# Reshaping an antibody Fv against UPF0250 protein CMP95_11285

Our target is UPF0250 protein CMP95_11285, from Gammaproteobacteria: MNNRIPLENLKIQFPCEYPIKVIGTTSPKFFMTVMQILLKYDPSLSLAKTSERMSREGKYTSITFQFFAQGEQQLKSMFAELKNCSMVRLVL

Our starting binder is an antibody Fv: VH: QVQLVQSGAEVKKPGASVKVSCKAFGYSFSLHVMHWVRQAPGQGLEWVGWINPLIGMTNYAQKFQGRVTMTRDTSISTAYMELSRLRSDDTAVYYCARANVQLNALVIWGQGTMVTVSS VL: DIQMTQSPSSVSASVGDRVTIACRASESVRNDLNWYQQRPGKAPQLLIYAATNLYSGVPSRFSGSGSGTDFTLTINSLQPEDFATYYCQQADPFGTTFGGGTKLEIK

Structure prediction before any mutation:
Amino acid sequence: MNNRIPLENLKIQFPCEYPIKVIGTTSPKFFMTVMQILLKYDPSLSLAKTSERMSREGKYTSITFQFFAQGEQQLKSMFAELKNCSMVRLVL
Amino acid sequence: QVQLVQSGAEVKKPGASVKVSCKAFGYSFSLHVMHWVRQAPGQGLEWVGWINPLIGMTNYAQKFQGRVTMTRDTSISTAYMELSRLRSDDTAVYYCARANVQLNALVIWGQGTMVTVSS
Amino acid sequence: DIQMTQSPSSVSASVGDRVTIACRASESVRNDLNWYQQRPGKAPQLLIYAATNLYSGVPSRFSGSGSGTDFTLTINSLQPEDFATYYCQQADPFGTTFGGGTKLEIK
């Protein structure tokens, strides 16, 4: 059970943990490819800060990262690299 | 206070386009996904799509693919939805709604924009 | 697309009653199921997220249950302000789907 709700009336202040969801077509290399991209932008990222699940009867894999974000520009650069990755369909 | 304020009602003829705006107040606009949901009179809710404002990535419901364009202007914290080649069954209230990725839910809704399509 | 079937389409009940609304998904959505309340002339408001969790400020008389394909919203001790239409939503980012709605009328 998770009864804690983020404070919706606060602006995000960096640095912070920022939940990022990356979704792509299920494949053997998907997790590692995404992790390698994210590690360029957050070298502190670890497997303990990730979770993975499948959807649409296994067609898609979703990975959620608790990413240590230092600013909007870092996030934008990281999202742009993910968007250019052929395995990645959605970044949230 | 956190809120979403939408543009005013529109009346359009079939074949036209409409562009609805949604201005965000009180939160980091570019860091949260924005959804669009419509509701025809007396009917249920129908998802149109979402936009990630930071990078401009969009995802549209199949029904609207090719007719809807979602954009944003982060400098004024405003999201837009444009629907083209309107038909009478596009008559609906169009809502913007901000997602919360951690809750995986739509937590803040605009007041809605009535779009009426009639000849 | 994942189809969401809500039942009943409408229900009449008295203040103080317990009301149960059902939602069924055409395939498993795990716990990615939300409930919204829409009062007449107003935008929807989130009630329940992740099938069972009350959103901030939602009265404890509301509860959600279920997982996989079968979900239930329960209102214990119905209040006059609860007359509204209720929608479930499966929350897949590739194509979220709302149920058809359940209109709750207070006798």
């Amino acid at each position: 059970m998770n009864n804690r709700i983020p404070l919706e009336n606060l602006k995000i202040q960096f640095p912070c943990e920022y939940p990022i969801k990356v979704i792509g077509t299920t494949s053997p290399k998907f997790f590692m490819t995404v992790m390698q991209i994210l590690l360029k932008y957050d070298p502190s990222l670890s497997l303990a800060k990730t979770s993975e699940r499948m959807s649409r009867e296994g067609k898609y894999t979703s990975i959620t990262f608790q990413f240590f974000a230092q600013g909007e520009q870092q996030l934008k650069s990281m999202f742009a690299e993910l968007k250019n990755c052929s395995m990645v369909r959605l970044v949230l | 206070q956190v809120q979403l304020v939408q543009s005013g009602a529109e009346v359009k003829k079939p074949g036209a386009s409409v562009k609805v705006s949604c201005k965000a107040f009180g939160y980091s606009f570019s860091l949260h996904v924005m959804h669009w949901v419509r509701q025809a009179p007396g009917q249920g809710l129908e998802w149109v799509g979402w936009i990630n404002p930071l990078i401009g990535m969009t995802n549209y419901a199949q029904k609207f693919q090719g007719r809807v364009t979602m954009t944003r202007d982060t400098s004024i914290s405003t999201a837009y939805m444009e629907l083209s080649r309107l038909r009478s069954d596009d008559t609906a209230v169009y809502y913007c709604a901000r997602a919360n990725v951690q809750l995986n839910a739509l937590v803040i809704w605009g007041q809605g924009t009535m779009v009426t399509v009639s000849s | 697309d994942i189809q969401m079937t809500q039942s009943p389409s409408s229900v009449s009940a008295s203040v103080g009653d317990r009301v149960t609304i059902a939602c069924r998904a055409s395939e498993s959505v795990r716990n990615d199921l939300n409930w919204y309340q829409q009062r007449p002339g107003k935008a929807p408001q989130l009630l329940i997220y992740a099938a069972t969790n009350l959103y901030s400020g939602v009265p404890s008389r509301f509860s959600g249950s279920g997982s996989g394909t079968d979900f239930t919203l329960t209102i214990n001790s119905l209040q006059p302000e609860d007359f509204a239409t209720y929608y479930c939503q499966q929350a897949d980012p590739f194509g979220t789907t709302f149920g058809g709605g359940t209109k709750l009328e207070i006798k």

At the site, the target's strands offer Tyr18, Pro19, Ile23, Leu90 and Leu92, and a helix adds Glu72, Leu75 and Phe79. Its N-terminal stretch brings Glu8 and Ile12, while Arg53 and Arg56 face the light chain.

I label binder residues heavy or light, numbered sequentially along each chain; unlabelled residues are the target's. Every structure and outcome here is computed, with no experiment behind it. Each mutant is built on the best design so far, the incumbent, and compared with it.

## Heavy Ile55 to Trp, light Tyr49 to Ser

We begin with heavy Ile55, which rests on Phe79, and light Tyr49, which has no steady partner. Replacing both weakens predicted binding.

The tryptophan reaches Tyr18, Leu75 and Val91, but the binder shifts and loses hydrogen bonds to Ile12 and Glu72. Perhaps the ring is too bulky.

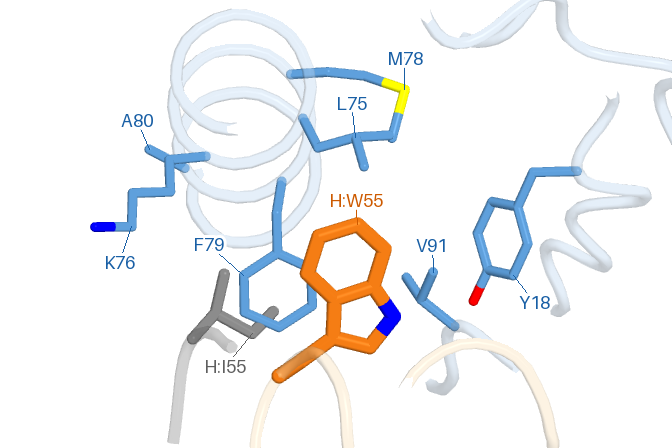
Heavy Ile55 to Trp near Tyr18 and Phe79, with the old side chain gray, the new orange and target residues blue. Each close-up shows one of several predicted models, with close polar atoms joined by dashes; only those that persist from model to model count as bonds in the text.

## Heavy Ser30 to Arg, heavy Leu31 to Ile

Heavy Ser30 hydrogen-bonds to Glu72, and heavy Leu31 nestles among Ile12, Phe14, Tyr18 and Glu72. Given these replacements, the binder is expected to bind far worse.

No reliable pose emerges. Arginine's length or isoleucine's branching near the backbone could spoil the fit.

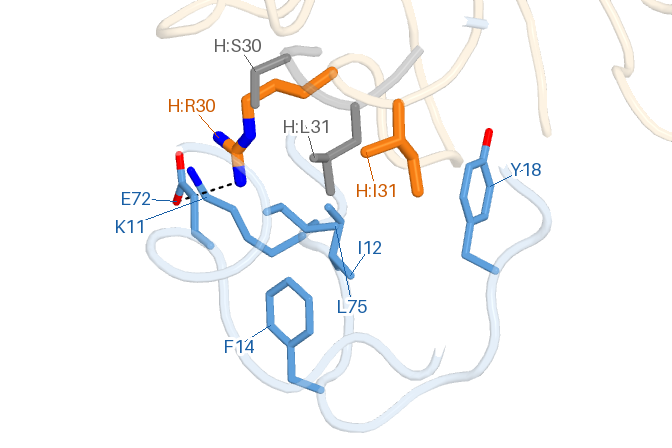
Heavy Ser30 to Arg and heavy Leu31 to Ile, near Tyr18 and Glu72.

## Heavy Leu31 to Asp, heavy Ile55 to Trp

Here we replace that same leucine and the isoleucine on Phe79. The prediction is a far looser binder than the incumbent.

Its placement is uncertain. Burying a carboxylate among nonpolar groups near Glu72 is plausibly costly, though the tryptophan may contribute.

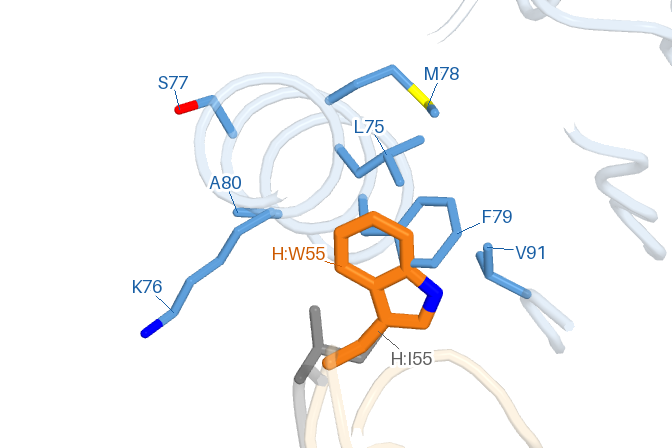
Heavy Ile55 to Trp, laid onto the earlier pose, near Leu75 and Phe79.

## Heavy Leu54 to Ile, light Pro93 to Ile

Heavy Leu54 lies against Leu75, Lys76 and Phe79, and light Pro93 against Ile23 and Leu92. These replacements leave predicted binding about the same.

Heavy Ile54 gives up Leu75, while light Ile93 trades Leu92 for Arg53 and Ser62. Similar hydrophobic packing seems to suffice. We keep the incumbent.

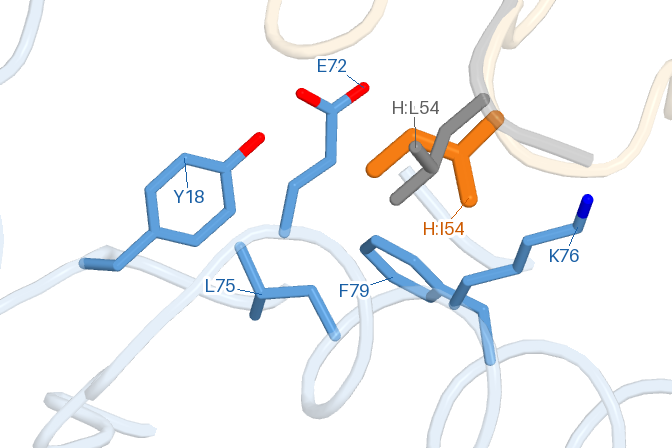
Heavy Leu54 to Ile, near Leu75, Lys76 and Phe79.

## Heavy Leu31 to Gly, heavy Trp50 to Phe

We return to the leucine beside Phe14, along with heavy Trp50, which covers Leu90 and Leu92. With both replaced, the binder is expected to bind worse.

Phenylalanine keeps both contacts, but glycine only grazes Ile12 and Tyr18. The pose moves, and bonds to Glu72 and Glu8 disappear. I suspect the missing leucine.

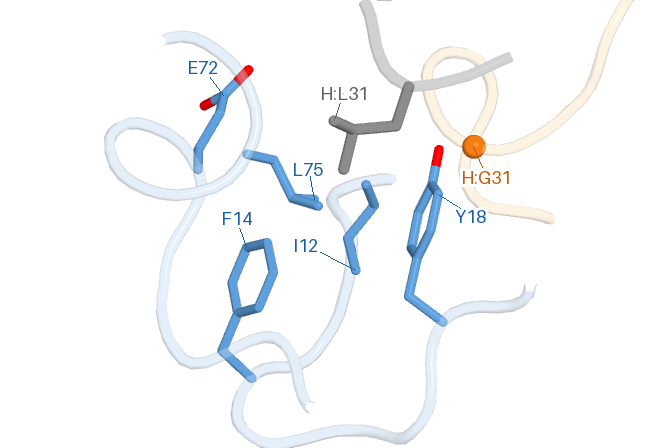
Heavy Leu31 to Gly, near Ile12, Phe14 and Tyr18.

## Heavy Met57 to Gln, heavy Leu103 to Ser, heavy Ile108 to Lys

Heavy Met57 touches Lys83, Leu90 and Val91; heavy Leu103 and heavy Ile108 just brush Pro6 and Glu8, respectively. This mutant is modelled as looser than the incumbent.

Glutamine hydrogen-bonds to the backbone of Arg89 and Val91, serine grazes Leu7, and lysine finds no partner. Bonds to Glu8 are lost elsewhere, which may outweigh the gains.

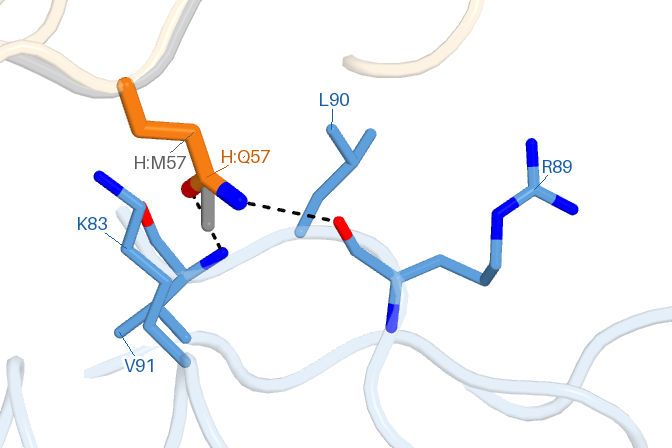
Heavy Met57 to Gln, near Arg89, Leu90 and Val91.

## Heavy Val101 to Leu, heavy Gln102 to Arg, light Phe94 to Lys

Heavy Val101 meets Pro19 and Lys21, heavy Gln102 has no lasting contact, and light Phe94 sits against Ile23, Tyr60, Arg89 and Leu90. The replacements have no clear effect on predicted binding.

Leucine adds Ile20 and Leu92, arginine reaches Leu7, and lysine keeps most of the ring's partners. A lost salt bridge to Glu8 may offset this. The incumbent stays.

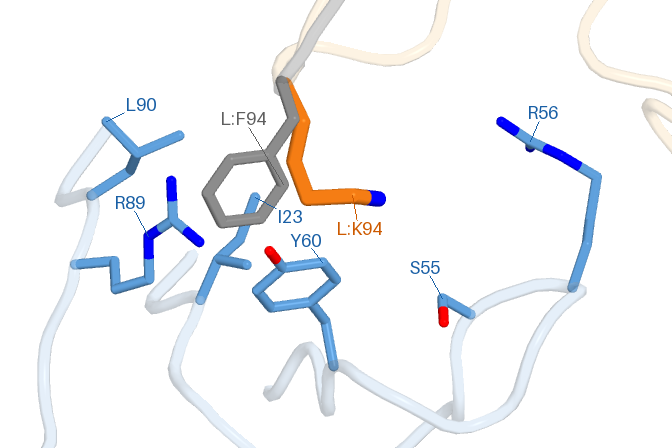
Light Phe94 to Lys, near Ile23, Tyr60 and Leu90.

## Heavy Gln102 to Arg, light Pro93 to Ile

Now take that unengaged glutamine and the proline on Ile23 and Leu92. Given these replacements, the binder is expected to bind much as before.

Arginine bonds to Glu17's backbone, and isoleucine touches Ile23 and Ser62. A salt bridge forms at Arg56 and another breaks at Glu8, apparently an even trade, so nothing carries forward.

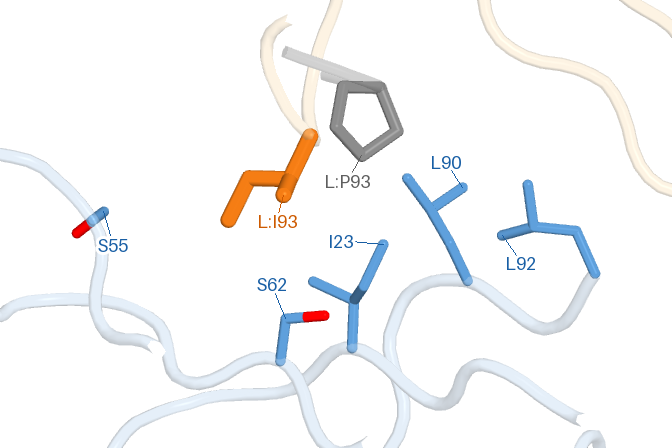
Light Pro93 to Ile, near Ile23 and Ser62.

## Heavy Asn52 to Gln, heavy Asn100 to Ser, heavy Val101 to Leu

Heavy Asn52 hydrogen-bonds to Val91's backbone and heavy Asn100 to Glu8, while heavy Val101 touches Pro19 and Lys21. The prediction is a tighter binder, which becomes our incumbent.

Glutamine lies on Phe79 and Leu92, serine on Ile5, and leucine on Ile12, Tyr18 and Pro19. Light Tyr49 also engages Arg4 and Ile5. Broader packing may repay the lost hydrogen bonds, though we cannot credit any single replacement.

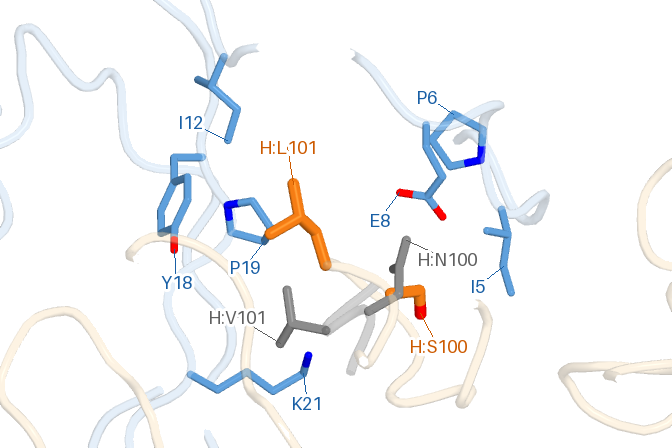
Heavy Val101 to Leu and heavy Asn100 to Ser, near Ile5, Ile12 and Tyr18.

## Heavy Gly26 to Leu, heavy Leu31 to Gly

Heavy Gly26 skims Asn9 and Leu10, and heavy Leu31 still sits among Ile12, Phe14 and Tyr18. This exchange greatly weakens predicted binding.

The new leucine finds Ile5, but glycine hardly reaches the target, and the pose slips. Packing elsewhere seemingly cannot make up for the vacated pocket.

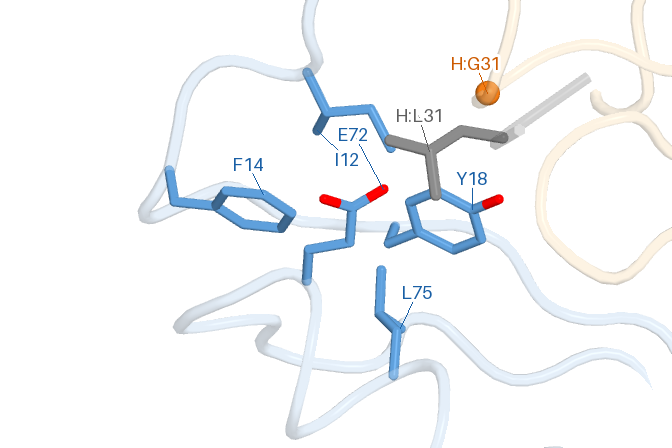
Heavy Leu31 to Gly, near Ile12, Phe14 and Tyr18.

## Heavy Ser30 to Lys, heavy Ser100 to Val, light Tyr49 to Gln

Heavy Ser30 bonds to Glu72, heavy Ser100 touches Ile5, and light Tyr49 lies along Asn3, Arg4 and Ile5. With these replacements, the binder is expected to bind far worse.

It adopts a different pose, with lysine unpartnered, valine grazing Leu10 and glutamine on Ile12. Releasing Glu72 and Ile5 together may be the cause.

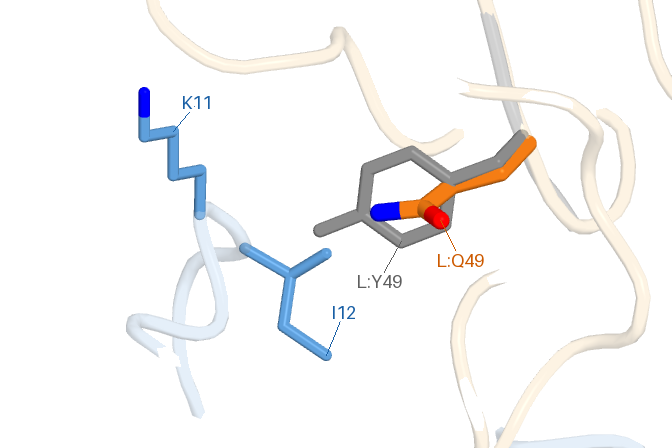
Light Tyr49 to Gln near Lys11 and Ile12, with the old binder laid onto the new pose.

## Heavy Asn104 to Gln, light Glu27 to Asn

Heavy Asn104 has no steady contact. Light Glu27 bonds to Arg56's backbone but sits near Glu57, another negative charge. This mutant is modelled as tighter than the incumbent and takes its place.

Glutamine only brushes Leu92, and asparagine Arg56, while salt bridges to Glu8 and Arg56 vanish. The new contacts explain little; relief of charge repulsion is one possibility.

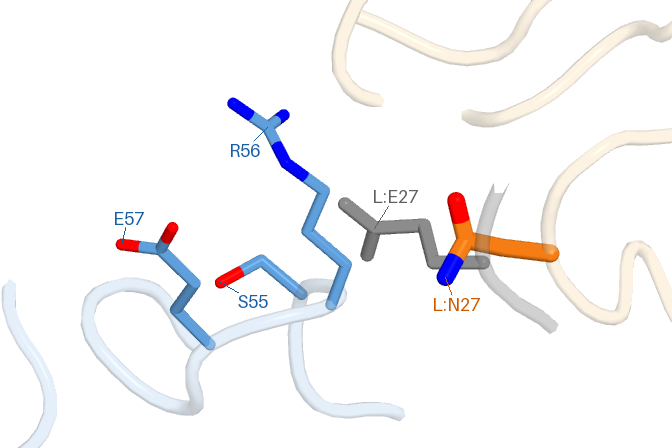
Light Glu27 to Asn, near Arg56 and Glu57.

## Heavy Gln52 to Asn, heavy Met57 to Gln, heavy Gln102 to Arg

Heavy Gln52 rests on Phe79 and Leu92, heavy Met57 on Lys83, Leu90 and Val91, and heavy Gln102 now on Pro19. Replacing them sharply weakens predicted binding.

All three newcomers form hydrogen bonds: asparagine to Val91, glutamine to Arg89 and Val91, arginine to Gln66. Polar groups must shed water to bind, so these bonds may not repay the lost packing.

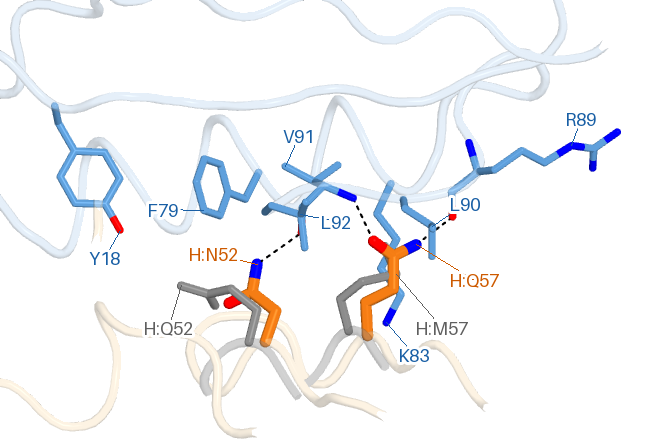
Heavy Met57 to Gln and heavy Gln52 to Asn, near Phe79, Arg89 and Val91.

## Light Asp92 to Trp, light Pro93 to Ile, light Phe94 to Leu

In this incumbent, light Asp92 pairs with Arg53, light Pro93 touches Lys21, Arg53 and Ser62, and light Phe94 spreads across Ile23, Tyr60 and their neighbours. Given these replacements, the binder is expected to bind about equally well.

Tryptophan leans on Arg53, and isoleucine takes over much of the old phenylalanine's surface, leaving leucine only Tyr60. Packing seems merely redistributed, and the incumbent stays.

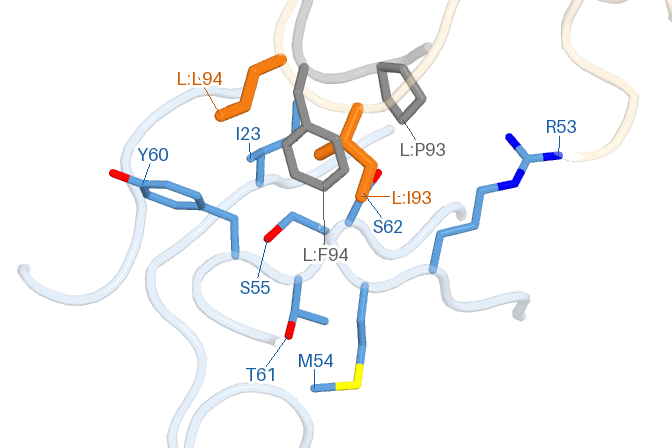
Light Pro93 to Ile and light Phe94 to Leu, near Ile23, Arg53 and Tyr60.

## Heavy Trp50 to Phe, light Phe94 to Leu

Here we shrink the side chains covering Leu90 and Leu92, and Ile23 and Tyr60, respectively. The prediction is a tighter binder than the incumbent, so we keep both replacements.

Phenylalanine retains its predecessor's contacts, while leucine meets Ile23, Arg56, Tyr60 and Leu90. Arg56 gains a salt bridge from light Asp92 and a hydrogen bond from light Gly95's backbone. The smaller side chains may let that loop settle, though neither is tested alone.

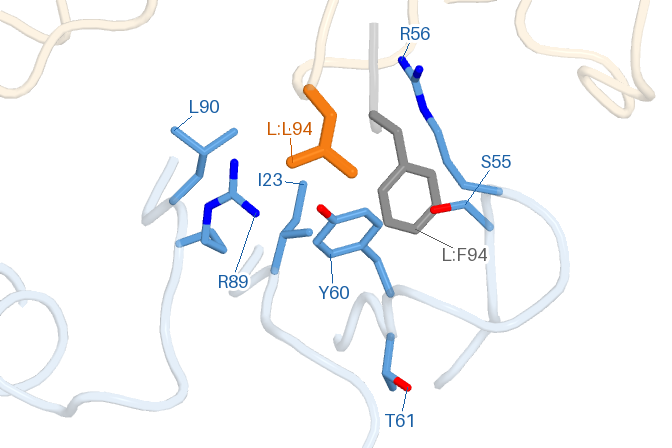
Light Phe94 to Leu, near Ile23, Arg56, Tyr60 and Leu90.

## What this target wants

That mutant is our best design, predicted to bind far better than the start: VH: QVQLVQSGAEVKKPGASVKVSCKAFGYSFSLHVMHWVRQAPGQGLEWVGFIQPLIGMTNYAQKFQGRVTMTRDTSISTAYMELSRLRSDDTAVYYCARASLQLQALVIWGQGTMVTVSS VL: DIQMTQSPSSVSASVGDRVTIACRASNSVRNDLNWYQQRPGKAPQLLIYAATNLYSGVPSRFSGSGSGTDFTLTINSLQPEDFATYYCQQADPLGTTFGGGTKLEIK

It carries heavy Trp50 to Phe, Asn52 to Gln, Asn100 to Ser, Val101 to Leu and Asn104 to Gln, plus light Glu27 to Asn and Phe94 to Leu.

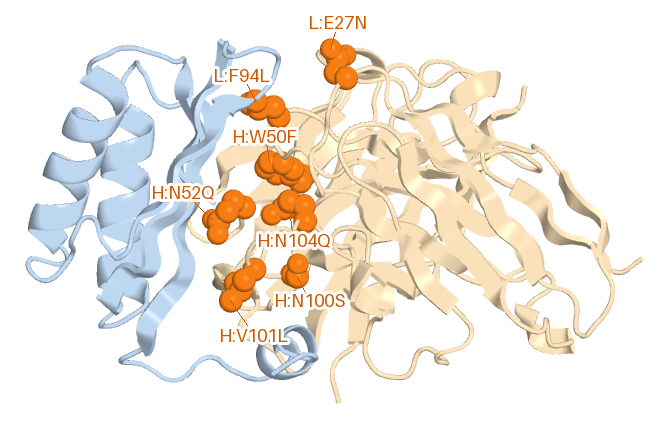
The final complex, target pale blue and binder pale orange, with side chains that differ from the start as orange spheres.

The predictions favor moderately sized hydrophobic side chains: heavy Leu31 and heavy Leu101 around Ile12 and Tyr18, heavy Leu54 and heavy Ile55 on Phe79, and heavy Phe50, heavy Met57 and light Leu94 around Leu90. They also favor heavy Gln52 reaching Phe79, a small serine at heavy 30, light Asp32 and light Asp92 facing Arg53 and Arg56, and a neutral light 27 near Glu57.

Because replacements come in groups, the warnings are inferences too. Avoid giving up heavy Leu31, crowding heavy 55 with tryptophan, putting a long positive side chain at heavy 30, or trading heavy Met57's packing for hydrogen bonds.